The target, carbon monoxide dehydrogenase subunit G from Actinomycetes (possibly one domain of it), had this sequence: MVQVQRTISVQRPVPAVVHYLRDFAQTEHWDPGTLSCVRLDEGPVQVGSRWRNVSRFRGKETELIYELVRSEPERLVFVGKNKTATSTDDLSFSSSPDGGVITYRATIVFHGLAKLAGPFLKREFEKLGDAVVEAMPKALGDIPA

The starting design was a 66-residue minibinder: DIDLDADEFEILRDIAELIIDLYEDGVDVDKDIYKETIRIILRLFRENGKFDEALVEKLEKILENN

Folding the sequences together gives this model.
Amino acid sequence: MVQVQRTISVQRPVPAVVHYLRDFAQTEHWDPGTLSCVRLDEGPVQVGSRWRNVSRFRGKETELIYELVRSEPERLVFVGKNKTATSTDDLSFSSSPDGGVITYRATIVFHGLAKLAGPFLKREFEKLGDAVVEAMPKALGDIPA
Amino acid sequence: DIDLDADEFEILRDIAELIIDLYEDGVDVDKDIYKETIRIILRLFRENGKFDEALVEKLEKILENN
Repeated sequence: MVQVQRTISVQRPVPAVVHYLRDFAQTEHWDPGTLSCVRLDEGPVQVGSRWRNVSRFRGKETELIYELVRSEPERLVFVGKNKTATSTDDLSFSSSPDGGVITYRATIVFHGLAKLAGPFLKREFEKLGDAVVEAMPKALGDIPA
Repeated sequence: DIDLDADEFEILRDIAELIIDLYEDGVDVDKDIYKETIRIILRLFRENGKFDEALVEKLEKILENN
């Protein structure tokens, strides 16, 4: 199991931030590791909505199918799965004097033989978390207030 | 004939490639973790009877140099 947590300050109102981040396709803009993230169903984003996310790590592409499993005014939870891993992306939101604060907790559970990779991936996932801290406020800087 | 199915063999190969890539880039992981994991992978390759010889050679070299 690998767990990474970051706190991200943004200068936009929490409702606008939550609305933007509910659409997991936006990971193409705020997650530097994501190559593509495509919605798999139609209609408004809601609990049960799914995306195909393709990420690249050290020259290897990895696909996960993500589902929005919790959507509340101050919390979003996405669960992504493939044969070798389950990723839980848990985002909590609170208001601040300058806009909002995001607490982003990513938990990755590896299955079967993929568990052997865990000890080698912790530091790399910490680096990806740092990149998200830099990229996410920039992506959010263009959304409507 | 193999003890691992095709999917399991591909996962093991991908992990071996990851470890070699991190090692060659000098990524700071505990040397005992490198050794222990490489020994497990090599054992699984040998028990399978099917393995990538170039990959095995690289893994064995890492063990010898540490």

The site combined a hydrophobic, helical stretch of the target, including L113, A114, L116, P119, F120 and L121, with the basic residues R58 and K83 in loops and K60 on a strand. The binder's first two helices lay against the hydrophobic stretch, and acidic side chains on helix 1 formed salt bridges with the basic residues. All structures and binding effects described here were predicted by computation, and none was measured in a laboratory.

## Candidate 1: L22->G

With L22->G, the predicted association with the target seemed to hold. In helix 1, L22 had rested against the target's R58, F120 and E124, whereas glycine made no lasting contact. The binder's D25 also lost its salt bridge to R58. New packing elsewhere, including binder L18 against target R58 and A117, may have compensated. The starting design remained the best design so far.

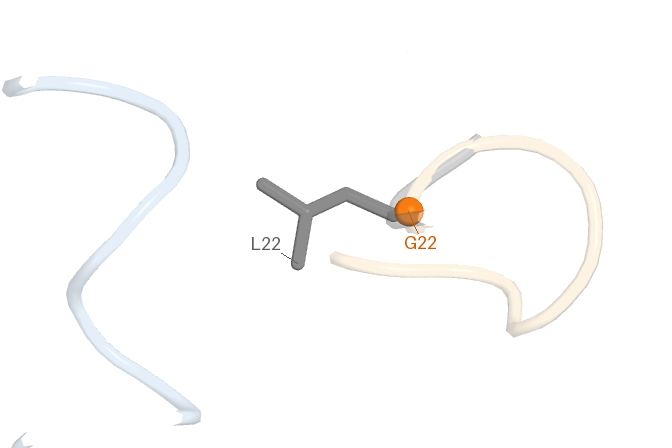
L22->G, with the old binder laid onto the new pose and no target residue near enough to draw; close-ups show old side chains in gray, new ones in orange and target residues in blue. Throughout, dashed lines are the polar contacts of just the one model drawn; only those that persist from model to model count as bonds in the text.

## Candidate 2: L55->I

Next to the best design so far, the L55->I variant was predicted to bind equally well. This position lay in helix 3, and neither side chain had a steady contact with the target. The edit was not kept.

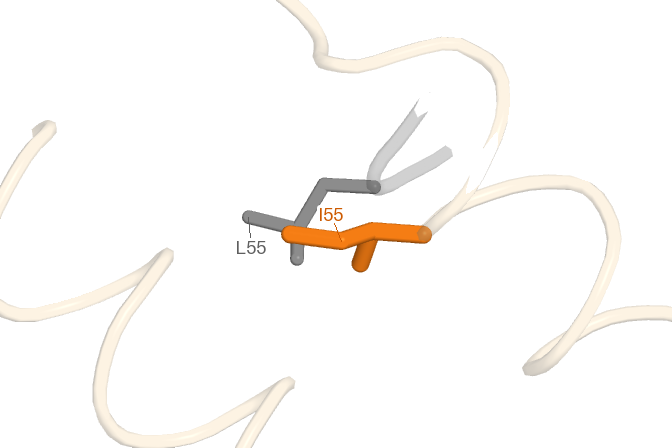
L55->I, with no target residue close enough to draw.

## Candidate 3: A54->E

After A54->E, computed affinity held. Also in helix 3, this position engaged the target with neither alanine nor glutamate, so the added charge had no partner there. The binder's D14 gained packing against the target's K60, to no evident benefit, and alanine stayed.

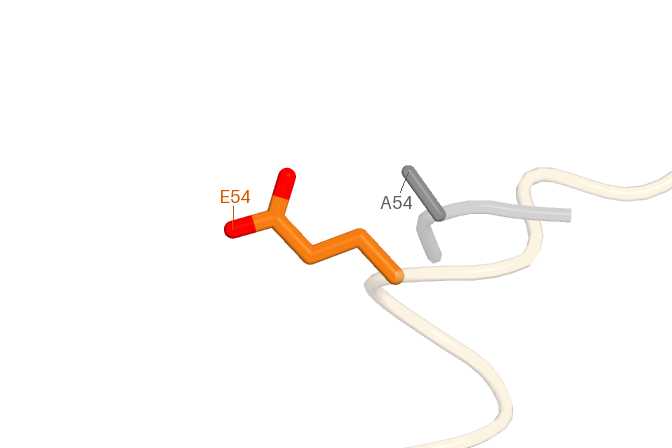
A54->E, with no target residue within drawing range.

## Candidate 4: D28->M

The D28->M variant was set against the best design so far, and its modelled binding was indistinguishable. D28, in the loop after helix 1, had only grazed the target's R123, and methionine found no stable partner. Binder I15 and L18 gained packing while L22 and D25 let go of the target's R58, changes that perhaps cancelled out. The edit was dropped.

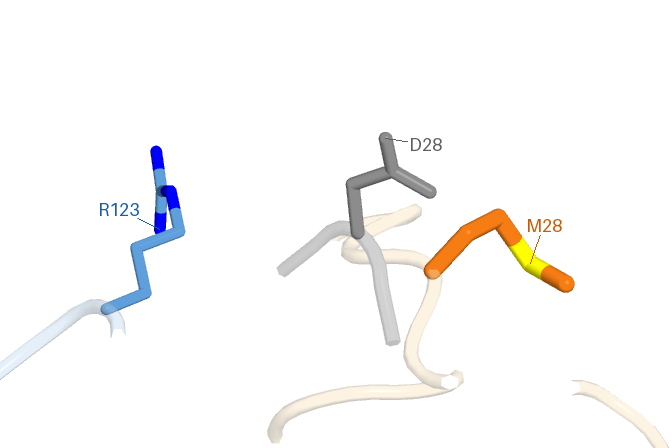
D28->M beside the target's R123.

## Candidate 5: E17->M

With E17->M, the association appeared unchanged in the prediction. Methionine gave up the salt bridge from this helix 1 position to the target's K60 and put nothing in its place. That bridge was probably worth little, perhaps because the binder's D14 also paired with K60. E17 was retained.

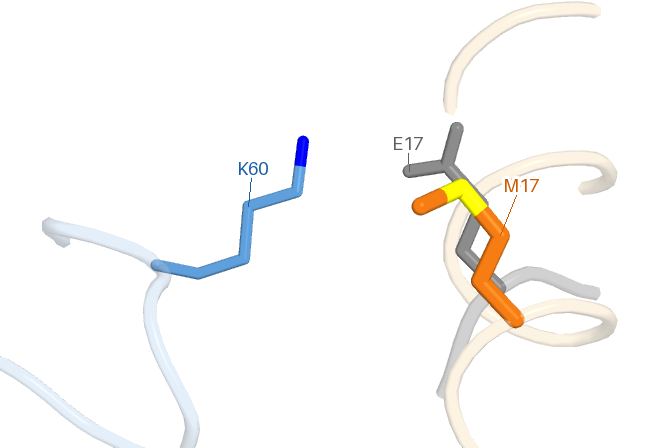
E17->M near the target's K60.

## Candidate 6: V27->E

The V27->E variant was expected to bind about as well as the best design so far. The loop valine had brushed the target's E124. Glutamate formed salt bridges with the target's R123 and K127, but also brought its negative charge close to E124. Attraction and repulsion may have offset each other, and the edit was not carried forward.

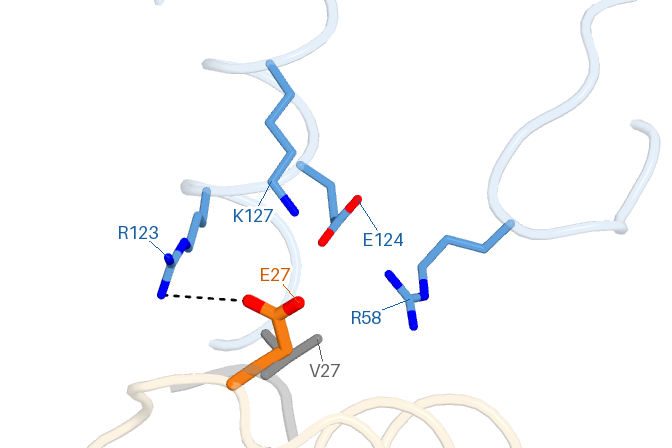
V27->E among the target's R58, R123, E124 and K127.

## Candidate 7: L22->P

As a result of L22->P, predicted affinity decreased. Proline lost the leucine's contacts with the target's R58, F120 and E124, but so had glycine, without penalty. A likelier cause was distortion of helix 1, since proline lacks the backbone NH needed for helical hydrogen bonding. The binder's E17 and D25 lost their salt bridges and its I33 left the target's F120, although its L18 gained packing. The edit was discarded.

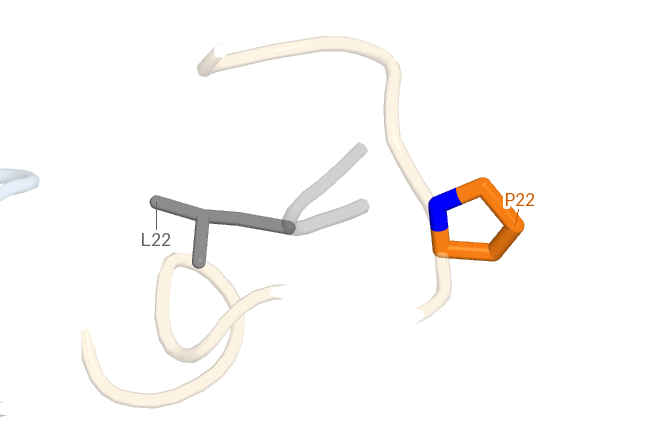
L22->P, with the old binder laid onto the new pose and no target residue close enough to draw.

## Candidate 8: E17->D

When the E17->D variant was compared with the best design so far, their computed binding could not be told apart. Aspartate, one carbon shorter, still made the salt bridge to the target's K60, so either acid could reach. The edit was not adopted.

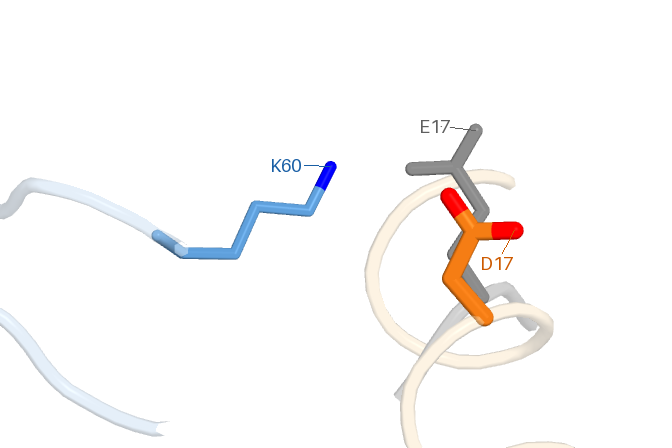
E17->D with the target's K60.

## Candidate 9: L4->F

With L4->F, the modelled association seemed steady. In the binder's N-terminal loop, leucine had scarcely reached the target's L113, while the larger phenylalanine packed against it. A contact on a presumably flexible terminus may add little, and L4 stayed.

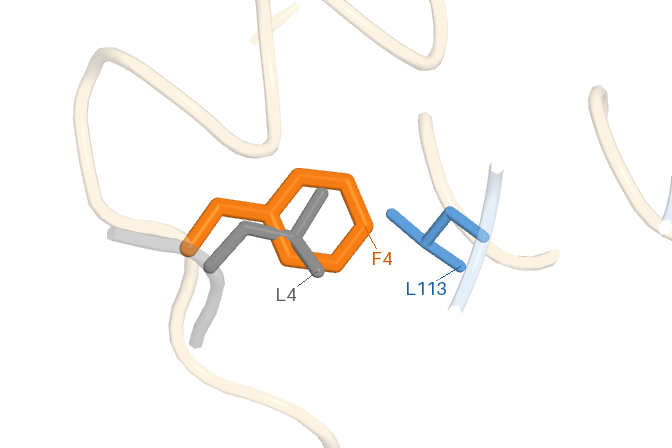
L4->F next to the target's L113.

## Candidate 10: E17->R

The E17->R variant was predicted to bind on a par with the best design so far. Reversing the charge removed the salt bridge to the target's K60, and arginine settled on no other partner. As with methionine, the bridge appeared dispensable. The edit was not kept.

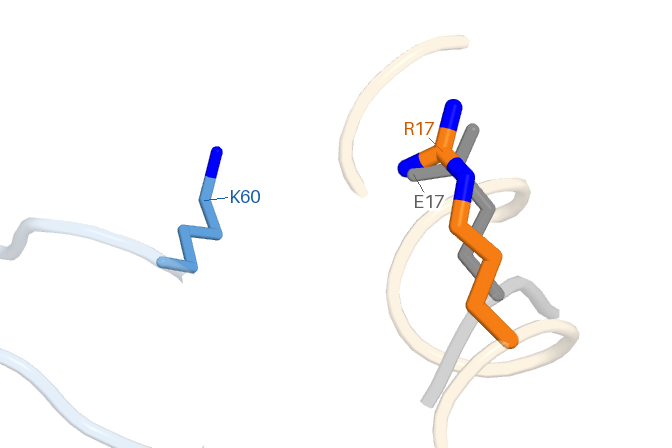
E17->R near the target's K60.

## Candidate 11: D25->E

Following D25->E, expected affinity stayed level. The longer acid, near the end of helix 1, preserved the salt bridge to the target's R58, although the binder's L22 stopped packing against that arginine. Extra reach offered no apparent advantage, and D25 remained.

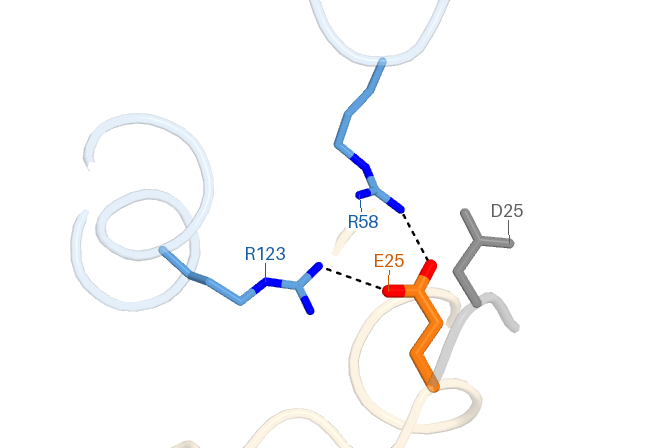
D25->E with the target's R58 and R123.

## Candidate 12: L44->M

Set against the best design so far, the L44->M variant showed equivalent predicted binding. In helix 2, flexible methionine packed against the target's L113, which leucine had only skimmed. As with L4->F, more contact with L113 brought no clear gain, and the edit was dropped.

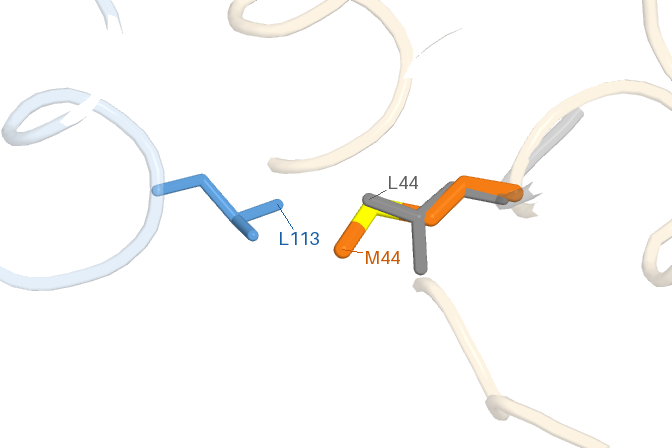
L44->M beside the target's L113.

## Candidate 13: L22->N

With L22->N, the predicted association seemed to improve. Asparagine gave up the leucine's packing on the target's R58 and E124, but stayed against F120 and hydrogen-bonded to its backbone. Binder I15 gained contact with target A117, and binder L18 with R58 and A117, while the salt bridges from binder E17 and D25 disappeared.

Glycine had produced the same new L18 contacts without an improvement, so the hydrogen bond, which neither glycine nor proline made, was a plausible source of the gain. This candidate became the best design so far, and N22 was carried forward.

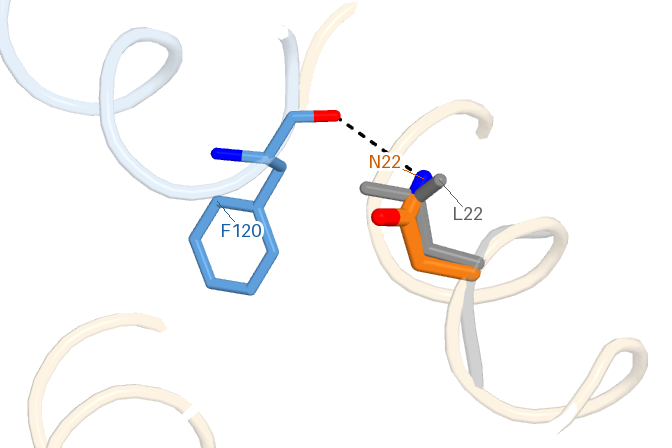
L22->N with the target's F120, the old binder laid onto the new pose.

## Candidate 14: E17->R

Next to the best design so far, which now carried N22, the E17->R variant was computed to bind equally well. Here E17 had only marginal contact with the target's R58, so there was no bridge to lose. Arginine sat near the like charge of the target's K60 at no evident cost. E17 was again retained.

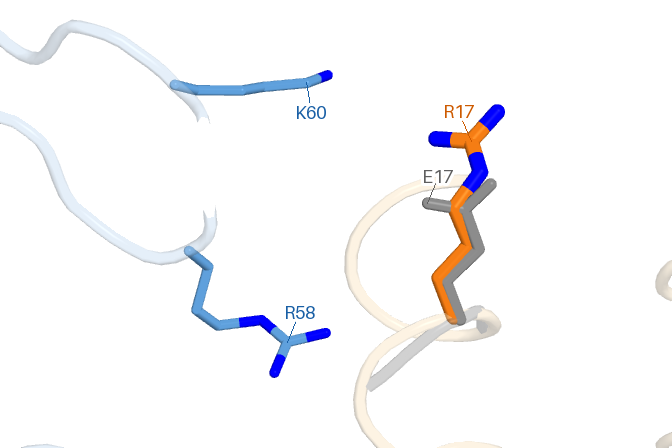
E17->R with the target's R58 and K60.

## Candidate 15: L18->E

As a result of L18->E, predicted affinity fell sharply. From helix 1, L18 had nestled among the target's R58, A117, F120 and L121. Glutamate kept most of that packing and added a salt bridge to R58, but lost A117 and approached the target's acidic E124. The cost of stripping water from a charge in this largely hydrophobic pocket, together with the repulsion, probably outweighed the bridge. The edit was discarded.

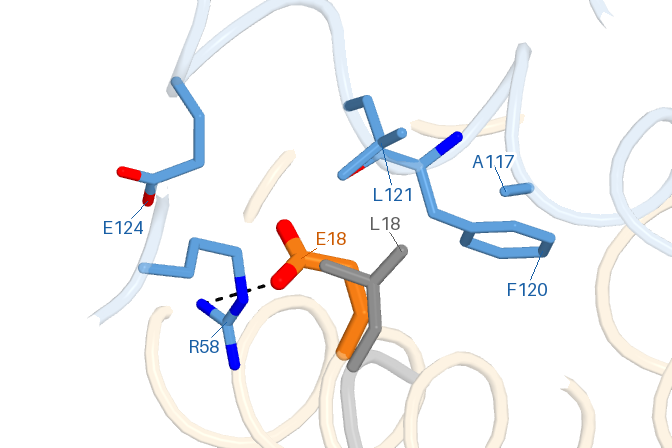
L18->E among the target's R58, A117, F120, L121 and E124.

## Candidate 16: L18->F

The L18->F variant was set against the best design so far, and its modelled binding was far inferior. Phenylalanine still met the target's R58 and F120, but no longer A117 or L121. The binder also lost I11's packing on target L113, D21's salt bridge to R58 and N22's hydrogen bond to F120. The ring probably fitted poorly and displaced the helix, suggesting that this pocket selected for shape as well as hydrophobicity. L18 stayed.

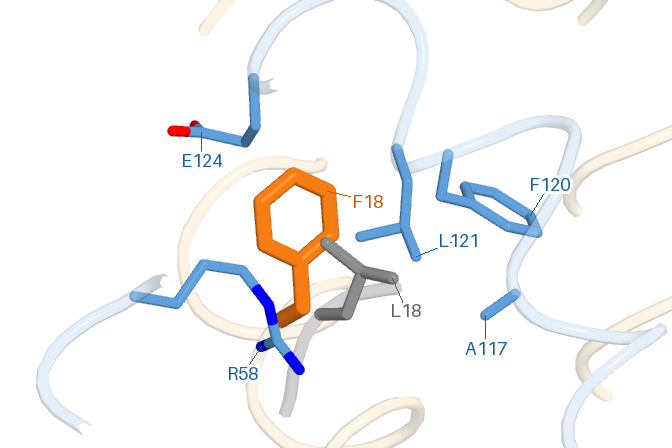
L18->F among the target's R58, A117, F120, L121 and E124.

## Candidate 17: D14->A

With D14->A, the computed association seemed to hold. D14, in helix 1, had both packed against the target's K60 and formed a salt bridge with it, whereas alanine hardly reached it. Like the edits at binder position 17, this suggested that pairing with K60 contributed little. The edit was not adopted.

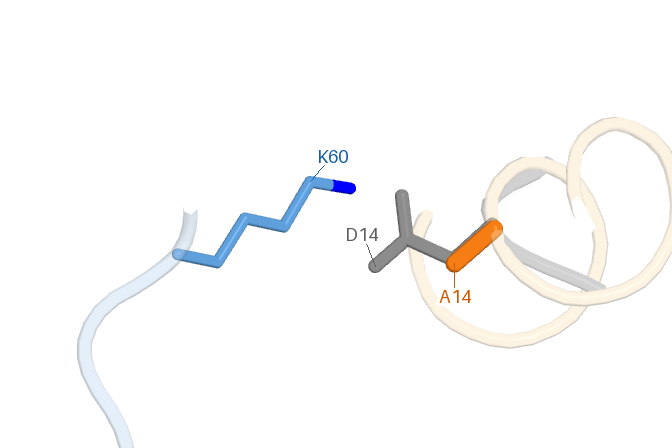
D14->A near the target's K60.

## Candidate 18: Y34->M

Next to the best design so far, the Y34->M variant was predicted to bind better. Both side chains packed from helix 2 onto the target's F120, and the binder's N22 and I33 actually lost their packing on that ring. Flexible methionine may have fitted F120 more comfortably than tyrosine, but the contacts did not explain the gain. The edit was kept.

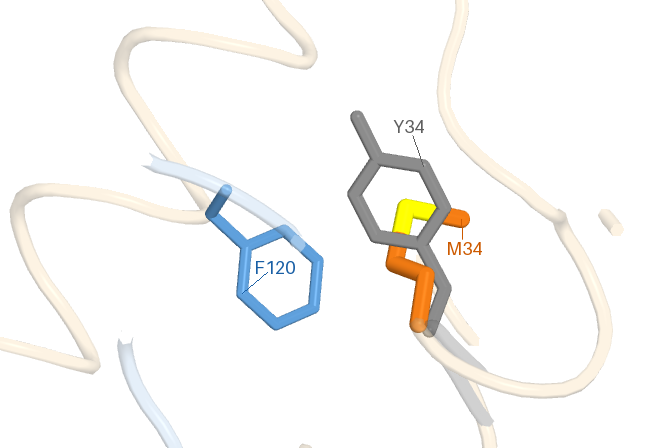
Y34->M against the target's F120.

The best design overall carried L22->N/Y34->M. It was predicted to bind far better than the start, with a confidently modelled interface, and had this sequence: DIDLDADEFEILRDIAELIIDNYEDGVDVDKDIMKETIRIILRLFRENGKFDEALVEKLEKILENN

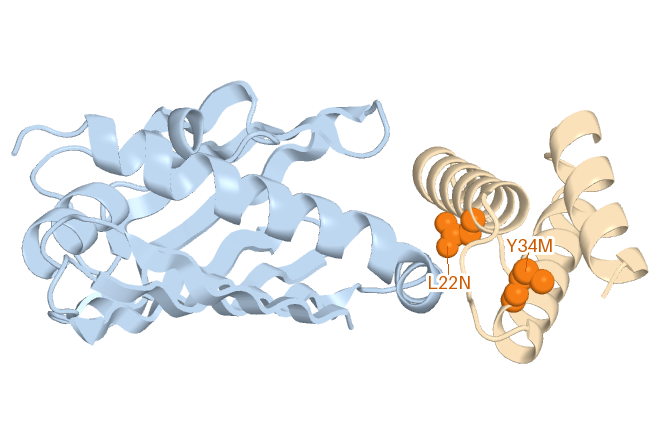
The final complex, with the target in pale blue, the binder in pale orange and the side chains that differ from the start as orange spheres.

The predictions favored a closely fitted hydrophobic interface along the target's L113 to L121. The binder's I11, L12, I15, L18 and I19 supplied it from helix 1, joined by V29 in the loop and I33, M34, T37 and I40 in helix 2, although only L18 and position 34 among these were varied. Position 18 favored leucine, with both an acid and an aromatic ring predicted to be very costly. Position 34 favored methionine over tyrosine against the target's F120. Position 22 favored asparagine, though its hydrogen bond to F120 was not among the final model's main contacts, leaving the reason uncertain.

The surrounding charges appeared more forgiving. Binder positions 14 and 17 each tolerated losing an acid, and neither new salt bridges from position 27 nor extra packing on the target's L113 from positions 4 and 44 improved predicted binding. For this target, the predictions favored keeping leucine at binder position 18, placing asparagine at 22 and methionine at 34, and avoiding proline at 22 and a charge or bulky ring at 18.